# Nanobody replacements against a putative metallo-hydrolase from Bacteroidales

Target sequence: MELYKVVNSIFTSYTYILPVGEKECWLVDCGDIDKVIEAGWKVKGVLLTHVHFDHIYGLNELMKYMPNVVVYTNTEGQQALQNPKWNFSEYHLDQPNFVFDRPDAVRVIEKECWISLDSVLSVFVLFTPGHENSCLSFVIDNMLFTGDSYIPGVNVVTILPRSNKEEAAFSLDRLRKLEESGFIICPGHLV

Starting nanobody (numbered sequentially, like the target): EVQLVESGGGLVQAGGSLGLSCSASGLTDDILLMGWYRQAPGKQREFVARITRGGVTTYADTVKGRFTISRDNAKNTVYLQMNSLKPEDTAVYYCSSTLAGGITYWGQGTLVTVSS

The predicted pose of the binder on its target:
């Protein structure tokens, strides 16, 4: 599968574009959504690696253009989408607080499982908490989308209110073992 | 826990072909990746081929175009078709399975000998 990506303007996070048809895609995270729209993509849904502002800030604008988009996260991410303190938008003084306008569009993943995206892509969802408790990782083809749970060459940030150092170490060890087995890491940030 | 059983090894002349298979049993529900590695005498184990559950394949440069990996997800079985064999392909071939938890299980290995 050909993978496209946007280097977002906030903290150089990534928005990944997963093609599923002619000019149709799913996203992994959602930052500078204007670049996705300007490239002519029709977004079918979003997979959130975690619910921090720099990975989600494009969601409300996306929903205005494409109101039928679905958003996948876990239970903790669903809550954080409604809480500027938990999604860290409150700490971006140069940006408005973030509250997701379409909670009805959220699909909650409660356990590790396979999910099908438009009968085209199969995604295995890993629960990789530690950086914070909404952290998920996604296995798609030979790619592993790790968000901020694993960025090659960078220590995992575990000093945040929702962080857990022991969980982060366990999640990182698991993700590194998958990398060693042949998966290509698609991290949450340009380093 | 997953157990892997290889079969199909043996003696073959250079230029010949051989098919390997490997069956996985046990707790196989979360196998993400299956593959083949090989180890020649006095050398380190090296990657040969791998295949994802969805059928995405990766090959070592030394075997690309000659070897074909495939899998049958219903049987939890991976295959390696080896064509145009060379004496340097002589090795013990190991099957691997990597689970979602990050754990990789290995088979006992099957010897392939390619005579000149």
């Amino acid at each position: 599968m050909e993978l496209y990506k946007v280097v977002n303007s906030i903290f150089t996070s990534y928005t990944y574009i997963l093609p599923v048809g002619e000019k149709e895609c799913w996203l992994v995270d959602c930052g500078d959504i204007d670049k996705v729209i300007e490239a002519g993509w029709k977004v079918k849904g979003v997979l959130l690696t975690h619910v921090h502002f720099d990975h989600i800030y494009g969601l409300n604008e996306l929903m205005k253009y494409m109101p039928n988009v679905v958003v996948y996260t876990n239970t903790e991410g669903q809550q954080a989408l409604q809480n500027p303190k938990w999604n860290f938008s409150e700490y971006h003084l140069d940006q408005p607080n973030f509250v997701f306008d379409r909670p009805d569009a959220v699909r909650v993943i409660e356990k590790e499982c396979w999910i099908s995206l438009d009968s085209v892509l199969s995604v295995f969802v890993l629960f990789t908490p530690g950086h914070e408790n909404s952290c998920l990782s996604f296995v798609i083809d030979n790619m592993l989308f790790t968000g901020d749970s694993y960025i090659p060459g960078v220590n995992v940030v575990t000093i945040l209110p929702r962080s857990n150092k022991e969980e982060a170490a366990f999640s990182l060890d698991r993700l590194r073992k998958l990398e060693e087995s042949g998966f290509i890491i698609c991290p949450g940030h340009l380093v | 826990e997953v157990q892997l059983v290889e079969s199909g090894g043996g003696l073959v002349q250079a230029g010949g072909s051989l098919g390997l298979s490997c069956s996985a049993s046990g707790l196989t529900d979360d196998i993400l990746l299956m593959g083949w590695y090989r180890q020649a005498p006095g050398k380190q184990r090296e990657f040969v081929a791998r295949i994802t559950r969805g059928g995405v394949t990766t090959y070592a440069d030394t075997v690309k175009g000659r070897f074909t990996i495939s899998r049958d997800n219903a049987k939890n079985t991976v295959y390696l078709q080896m064509n145009s064999l060379k004496p340097e392909d002589t090795a013990v071939y190991y099957c691997s399975s990597t689970l979602a938890g990050g754990i990789t299980y290995w088979g006992q290995g099957t010897l392939v000998t390619v005579s000149s």

All structures and binding calls here came from prediction rather than measurement.

## Round 1: R53H

Binder R53, in CDR2, lay against W114 on a target strand. The R53H mutant was predicted to bind more avidly than the starting design, and it became the incumbent. H53 kept the W114 contact. Its compact aromatic ring may suit the tryptophan better than a long, flexible arginine does.

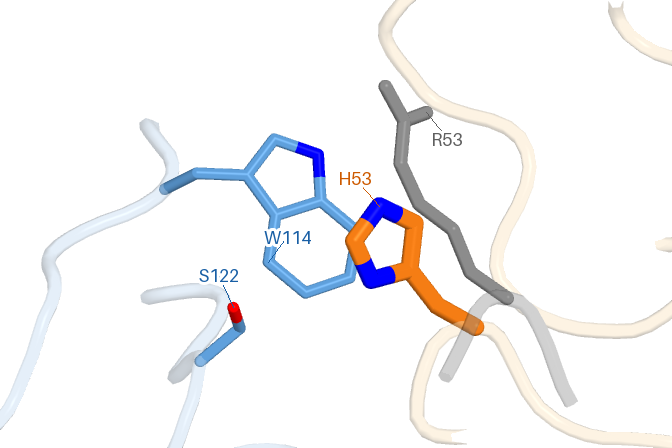
R53H near target W114 and S122, with the old side chain gray, the new one orange and target residues blue. Dashes in these pictures mark polar contacts in a single prediction; the description keeps to bonds found in a majority of the models.

## Round 2: T52I

In CDR2, binder T52 rested on the target loop residues D141 and N142. With T52I in place, the target was engaged worse in the model, so threonine stayed. I52 reached the same pair, but a larger, wholly nonpolar side chain probably fitted these polar neighbors poorly.

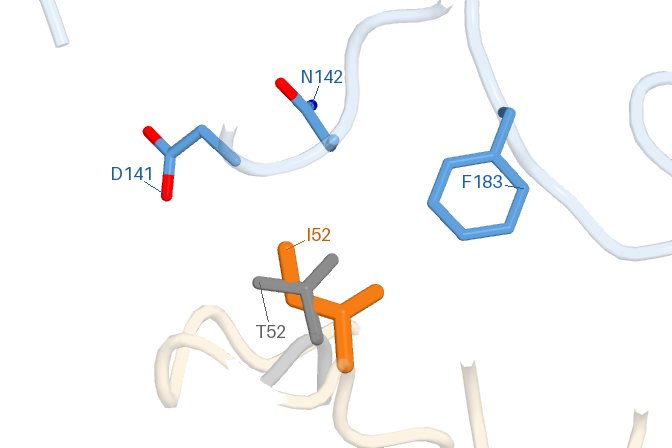
T52I beside target D141, N142 and F183.

## Round 3: A100M

Binder A100, in CDR3, touched target F124 and hydrogen-bonded through its backbone to target R174. Following A100M, the binder was expected to bind far less tightly, and the replacement was dropped. M100 retained both interactions, so the contacts did not explain the loss. The site may have little room for a long side chain.

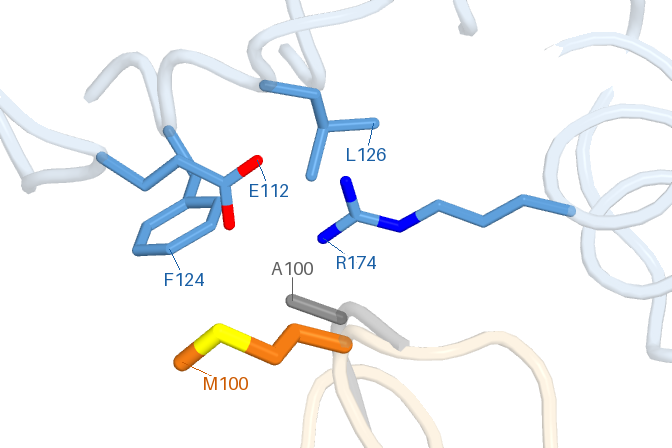
A100M among target E112, F124, L126 and R174.

## Round 4: T104S

CDR3 residue T104 only grazed S181 on a target helix in the incumbent. The computed binding call for T104S was a loss, and threonine was retained. S104 made the same marginal contact, leaving no clear reason at the interface. Threonine's methyl group may have helped hold CDR3 in shape.

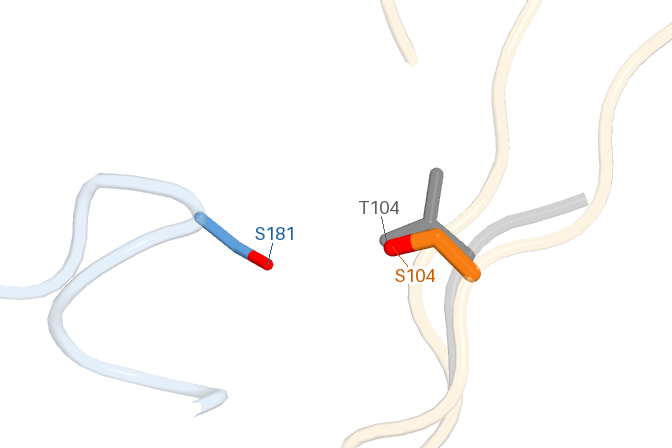
T104S next to target S181.

## Round 5: D30R

Binder D30, in CDR1, brushed target F124. In a word, the prediction for D30R was "better", and the incumbent now carried R53H+D30R. R30 formed a salt bridge with E112 on a target loop, although it also came near the positively charged target R174. The new ion pair apparently outweighed that repulsion.

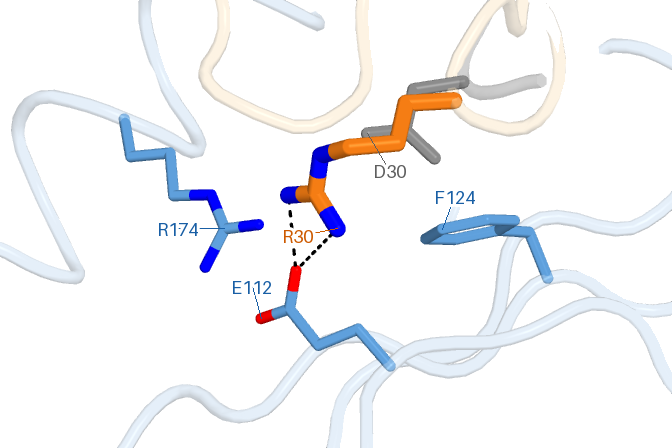
D30R with target E112, F124 and R174.

## Round 6: L32D

CDR1 residue L32 nestled among target W114, F124, L178 and F183. L32D was predicted to be highly unfavorable for binding and was discarded. The variant could not be placed reliably on the target, so its contacts were unknown. Burying a carboxylate among aromatic and aliphatic side chains is costly, which likely accounted for the result.

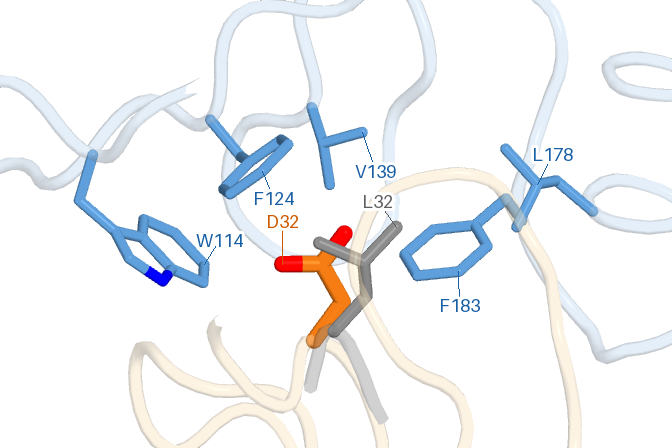
L32D, laid onto the earlier design's pose, among target W114, F124, V139, L178 and F183.

## Round 7: R30S

Binder R30 paired with target E112 and lay close to target R174. The R30S mutant was expected to bind less avidly than the incumbent, which stood. S30 touched target F124 instead. Removing the charge near R174 apparently did not make up for losing the salt bridge.

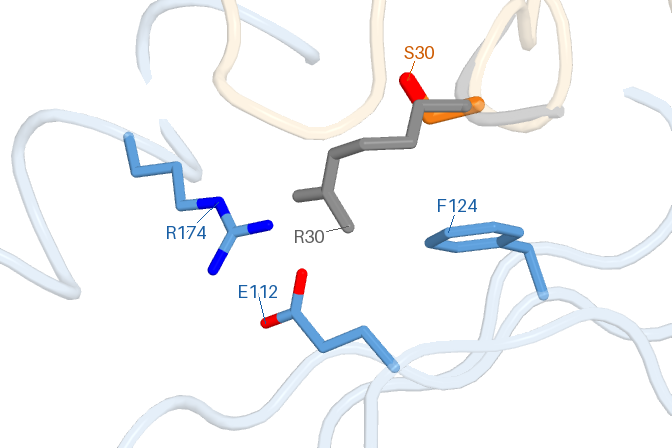
R30S near target E112, F124 and R174.

## Round 8: R30K

This round exchanged the binder's R30, the partner of target E112, for another positive residue. With R30K in place, modelled engagement was worse than the incumbent's, and arginine remained. K30 settled against target F124 without bridging to E112. Charge alone seemed insufficient, perhaps because the pairing needed arginine's longer reach and broad guanidinium group.

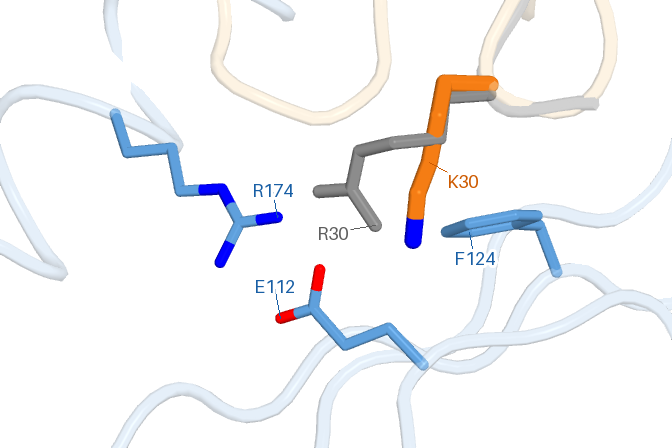
R30K alongside target E112, F124 and R174.

## Round 9: V56G

Binder V56, in CDR2, leaned on target D141 and N142. Following V56G, the binder was predicted to bind about as tightly as the incumbent, so the replacement was not adopted. The G56 backbone hydrogen-bonded to D141, and binder T52 gained a hydrogen bond to the same aspartate. These polar contacts may have offset the lost valine packing.

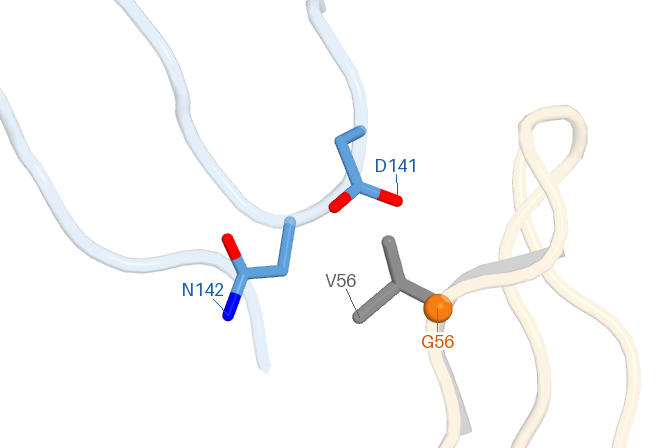
V56G beside target D141 and N142.

## Round 10: T52S

Binder T52 sat against target D141 and N142. The computed call for T52S was essentially no change, and the incumbent kept threonine. S52 touched only D141, while binder L32 picked up a contact with target V139. Together with T52I, this suggested that a small hydroxyl-bearing residue suited the polar loop, with the methyl group optional.

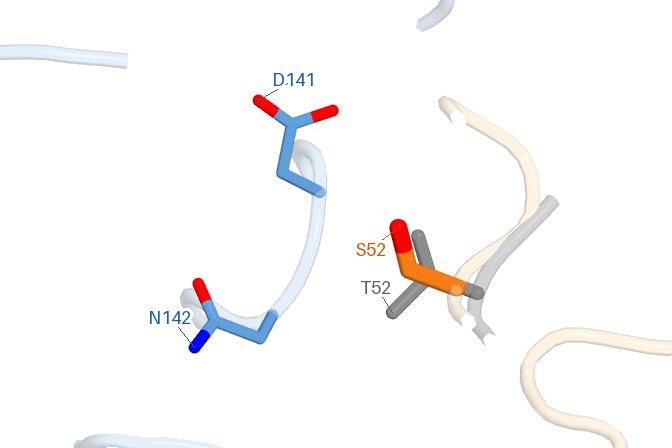
T52S next to target D141 and N142.

## Round 11: H53G

The binder's H53 rested against target W114. Summed up in a word, the forecast for H53G was "worse", and histidine stayed. G53 made no lasting contact with the target. Binder T104 gained a hydrogen bond to target S181, but this apparently could not replace a side chain against the tryptophan.

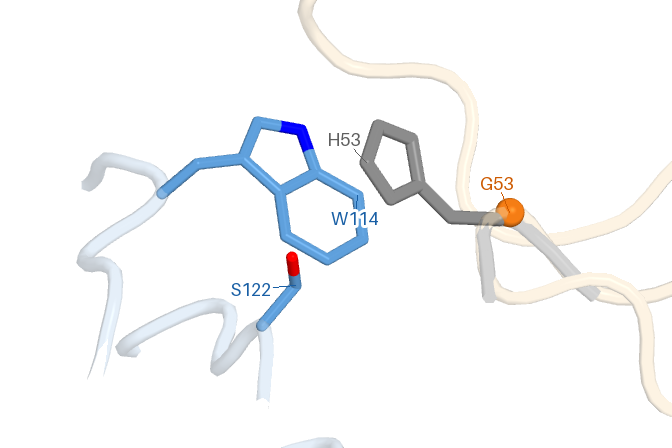
H53G near target W114 and S122.

## Round 12: R30Y

An aromatic residue took the place of binder R30, which bridged to target E112 near R174. R30Y was computed to be unfavorable for binding and was not kept. Y30 lay against target F124, as serine and lysine had. Even a ring there seemed worth less than the salt bridge, which only arginine had formed.

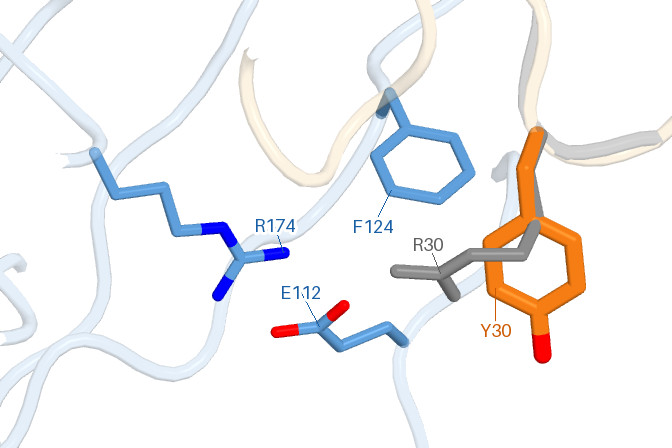
R30Y with target E112, F124 and R174.

## Round 13: H53I

Binder H53, in contact with target W114, was replaced by a branched aliphatic residue. The H53I mutant was predicted to bind less avidly than the incumbent and was set aside. I53 still touched W114, so contact alone did not explain the difference. Histidine's advantage over arginine, glycine and isoleucine may have come from its aromatic ring.

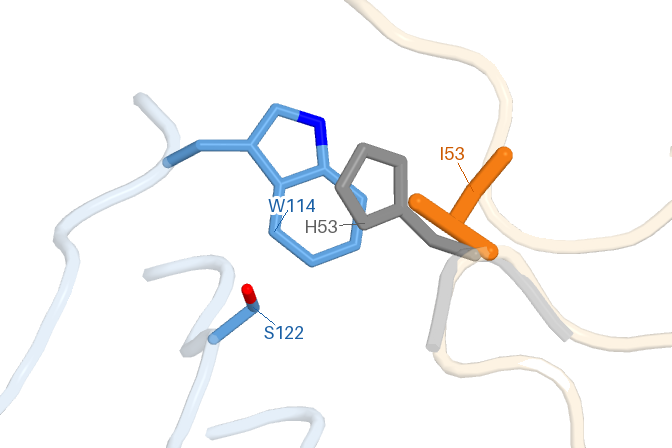
H53I beside target W114 and S122.

## Round 14: T98N

In CDR3, binder T98 pressed against target S181 and hydrogen-bonded to it. With T98N in place, the modelled binder engaged the target far worse, so threonine was kept. N98 preserved both interactions, leaving the large drop unexplained by contacts. The longer amide may have fitted awkwardly against the helix or disturbed the base of CDR3.

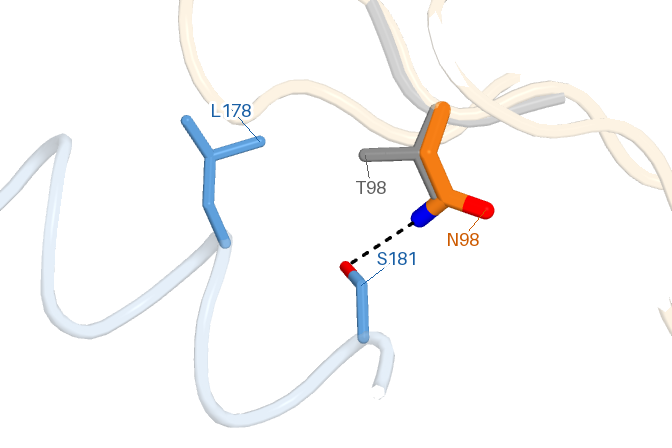
T98N near target L178 and S181.

## Round 15: G101R

CDR3 residue G101 made only glancing contact with target R174. Following G101R, binding was expected to be less tight, and the incumbent stood. R101 likewise only skimmed R174.

Elsewhere, binder R50 gained a hydrogen bond to the backbone of target S181, and binder R30 was no longer close to R174. However, binder D29 lost its backbone hydrogen bond to target W114, and binder L32 lost contact with target L178. Replacing a flexible glycine with a bulky residue may have shifted the pose at CDR1's expense.

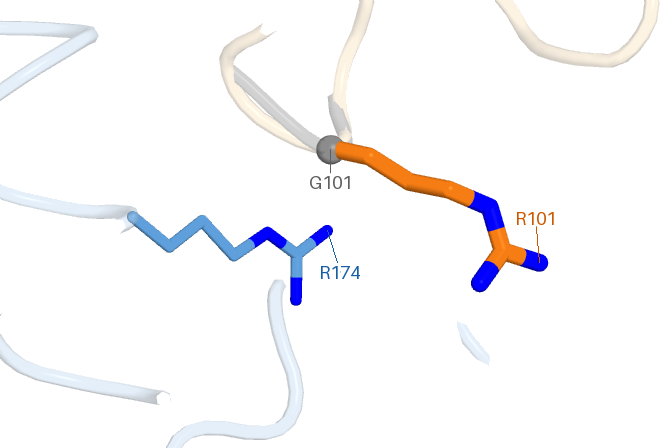
G101R next to target R174.

## The resulting design

The best design carried R53H+D30R. It was predicted to bind far better than the starting nanobody, with a confidently modelled interface.

Final sequence: EVQLVESGGGLVQAGGSLGLSCSASGLTDRILLMGWYRQAPGKQREFVARITHGGVTTYADTVKGRFTISRDNAKNTVYLQMNSLKPEDTAVYYCSSTLAGGITYWGQGTLVTVSS

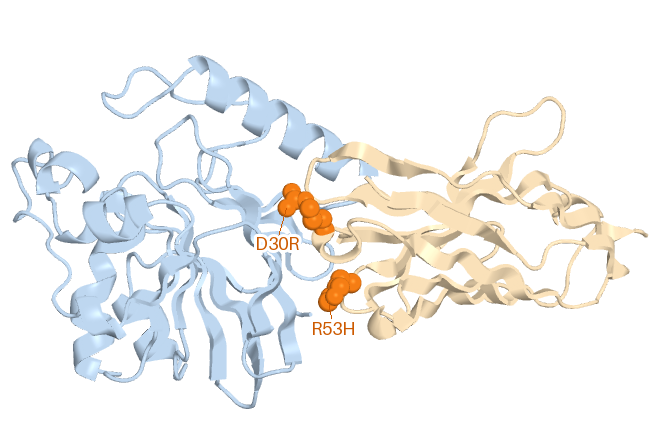
The final complex, with the target pale blue, the binder pale orange and the side chains that differ from the start as orange spheres.

## What the target wants from a binder

The predictions favored a hydrophobic anchor at binder position 32, where leucine met target W114, F124, L178 and F183 and aspartate fared very poorly. At its edges, they favored arginine at 30 to pair with target E112 and histidine at 53 against target W114. Binder D29, L33 and R50 also contacted the target but were never varied.

In CDR3, the models preferred the compact originals: T98 bonding to target S181, A100 against target F124 and R174, G101 and T104. Beside the target's D141 and N142, they accepted threonine or serine at binder position 52 and valine or glycine at 56.

The predictions argued against an acidic residue in the hydrophobic patch, a bulky nonpolar one at 52, lysine as a stand-in for arginine at 30, and larger side chains at 98, 100 or 101, even when their local contacts looked intact.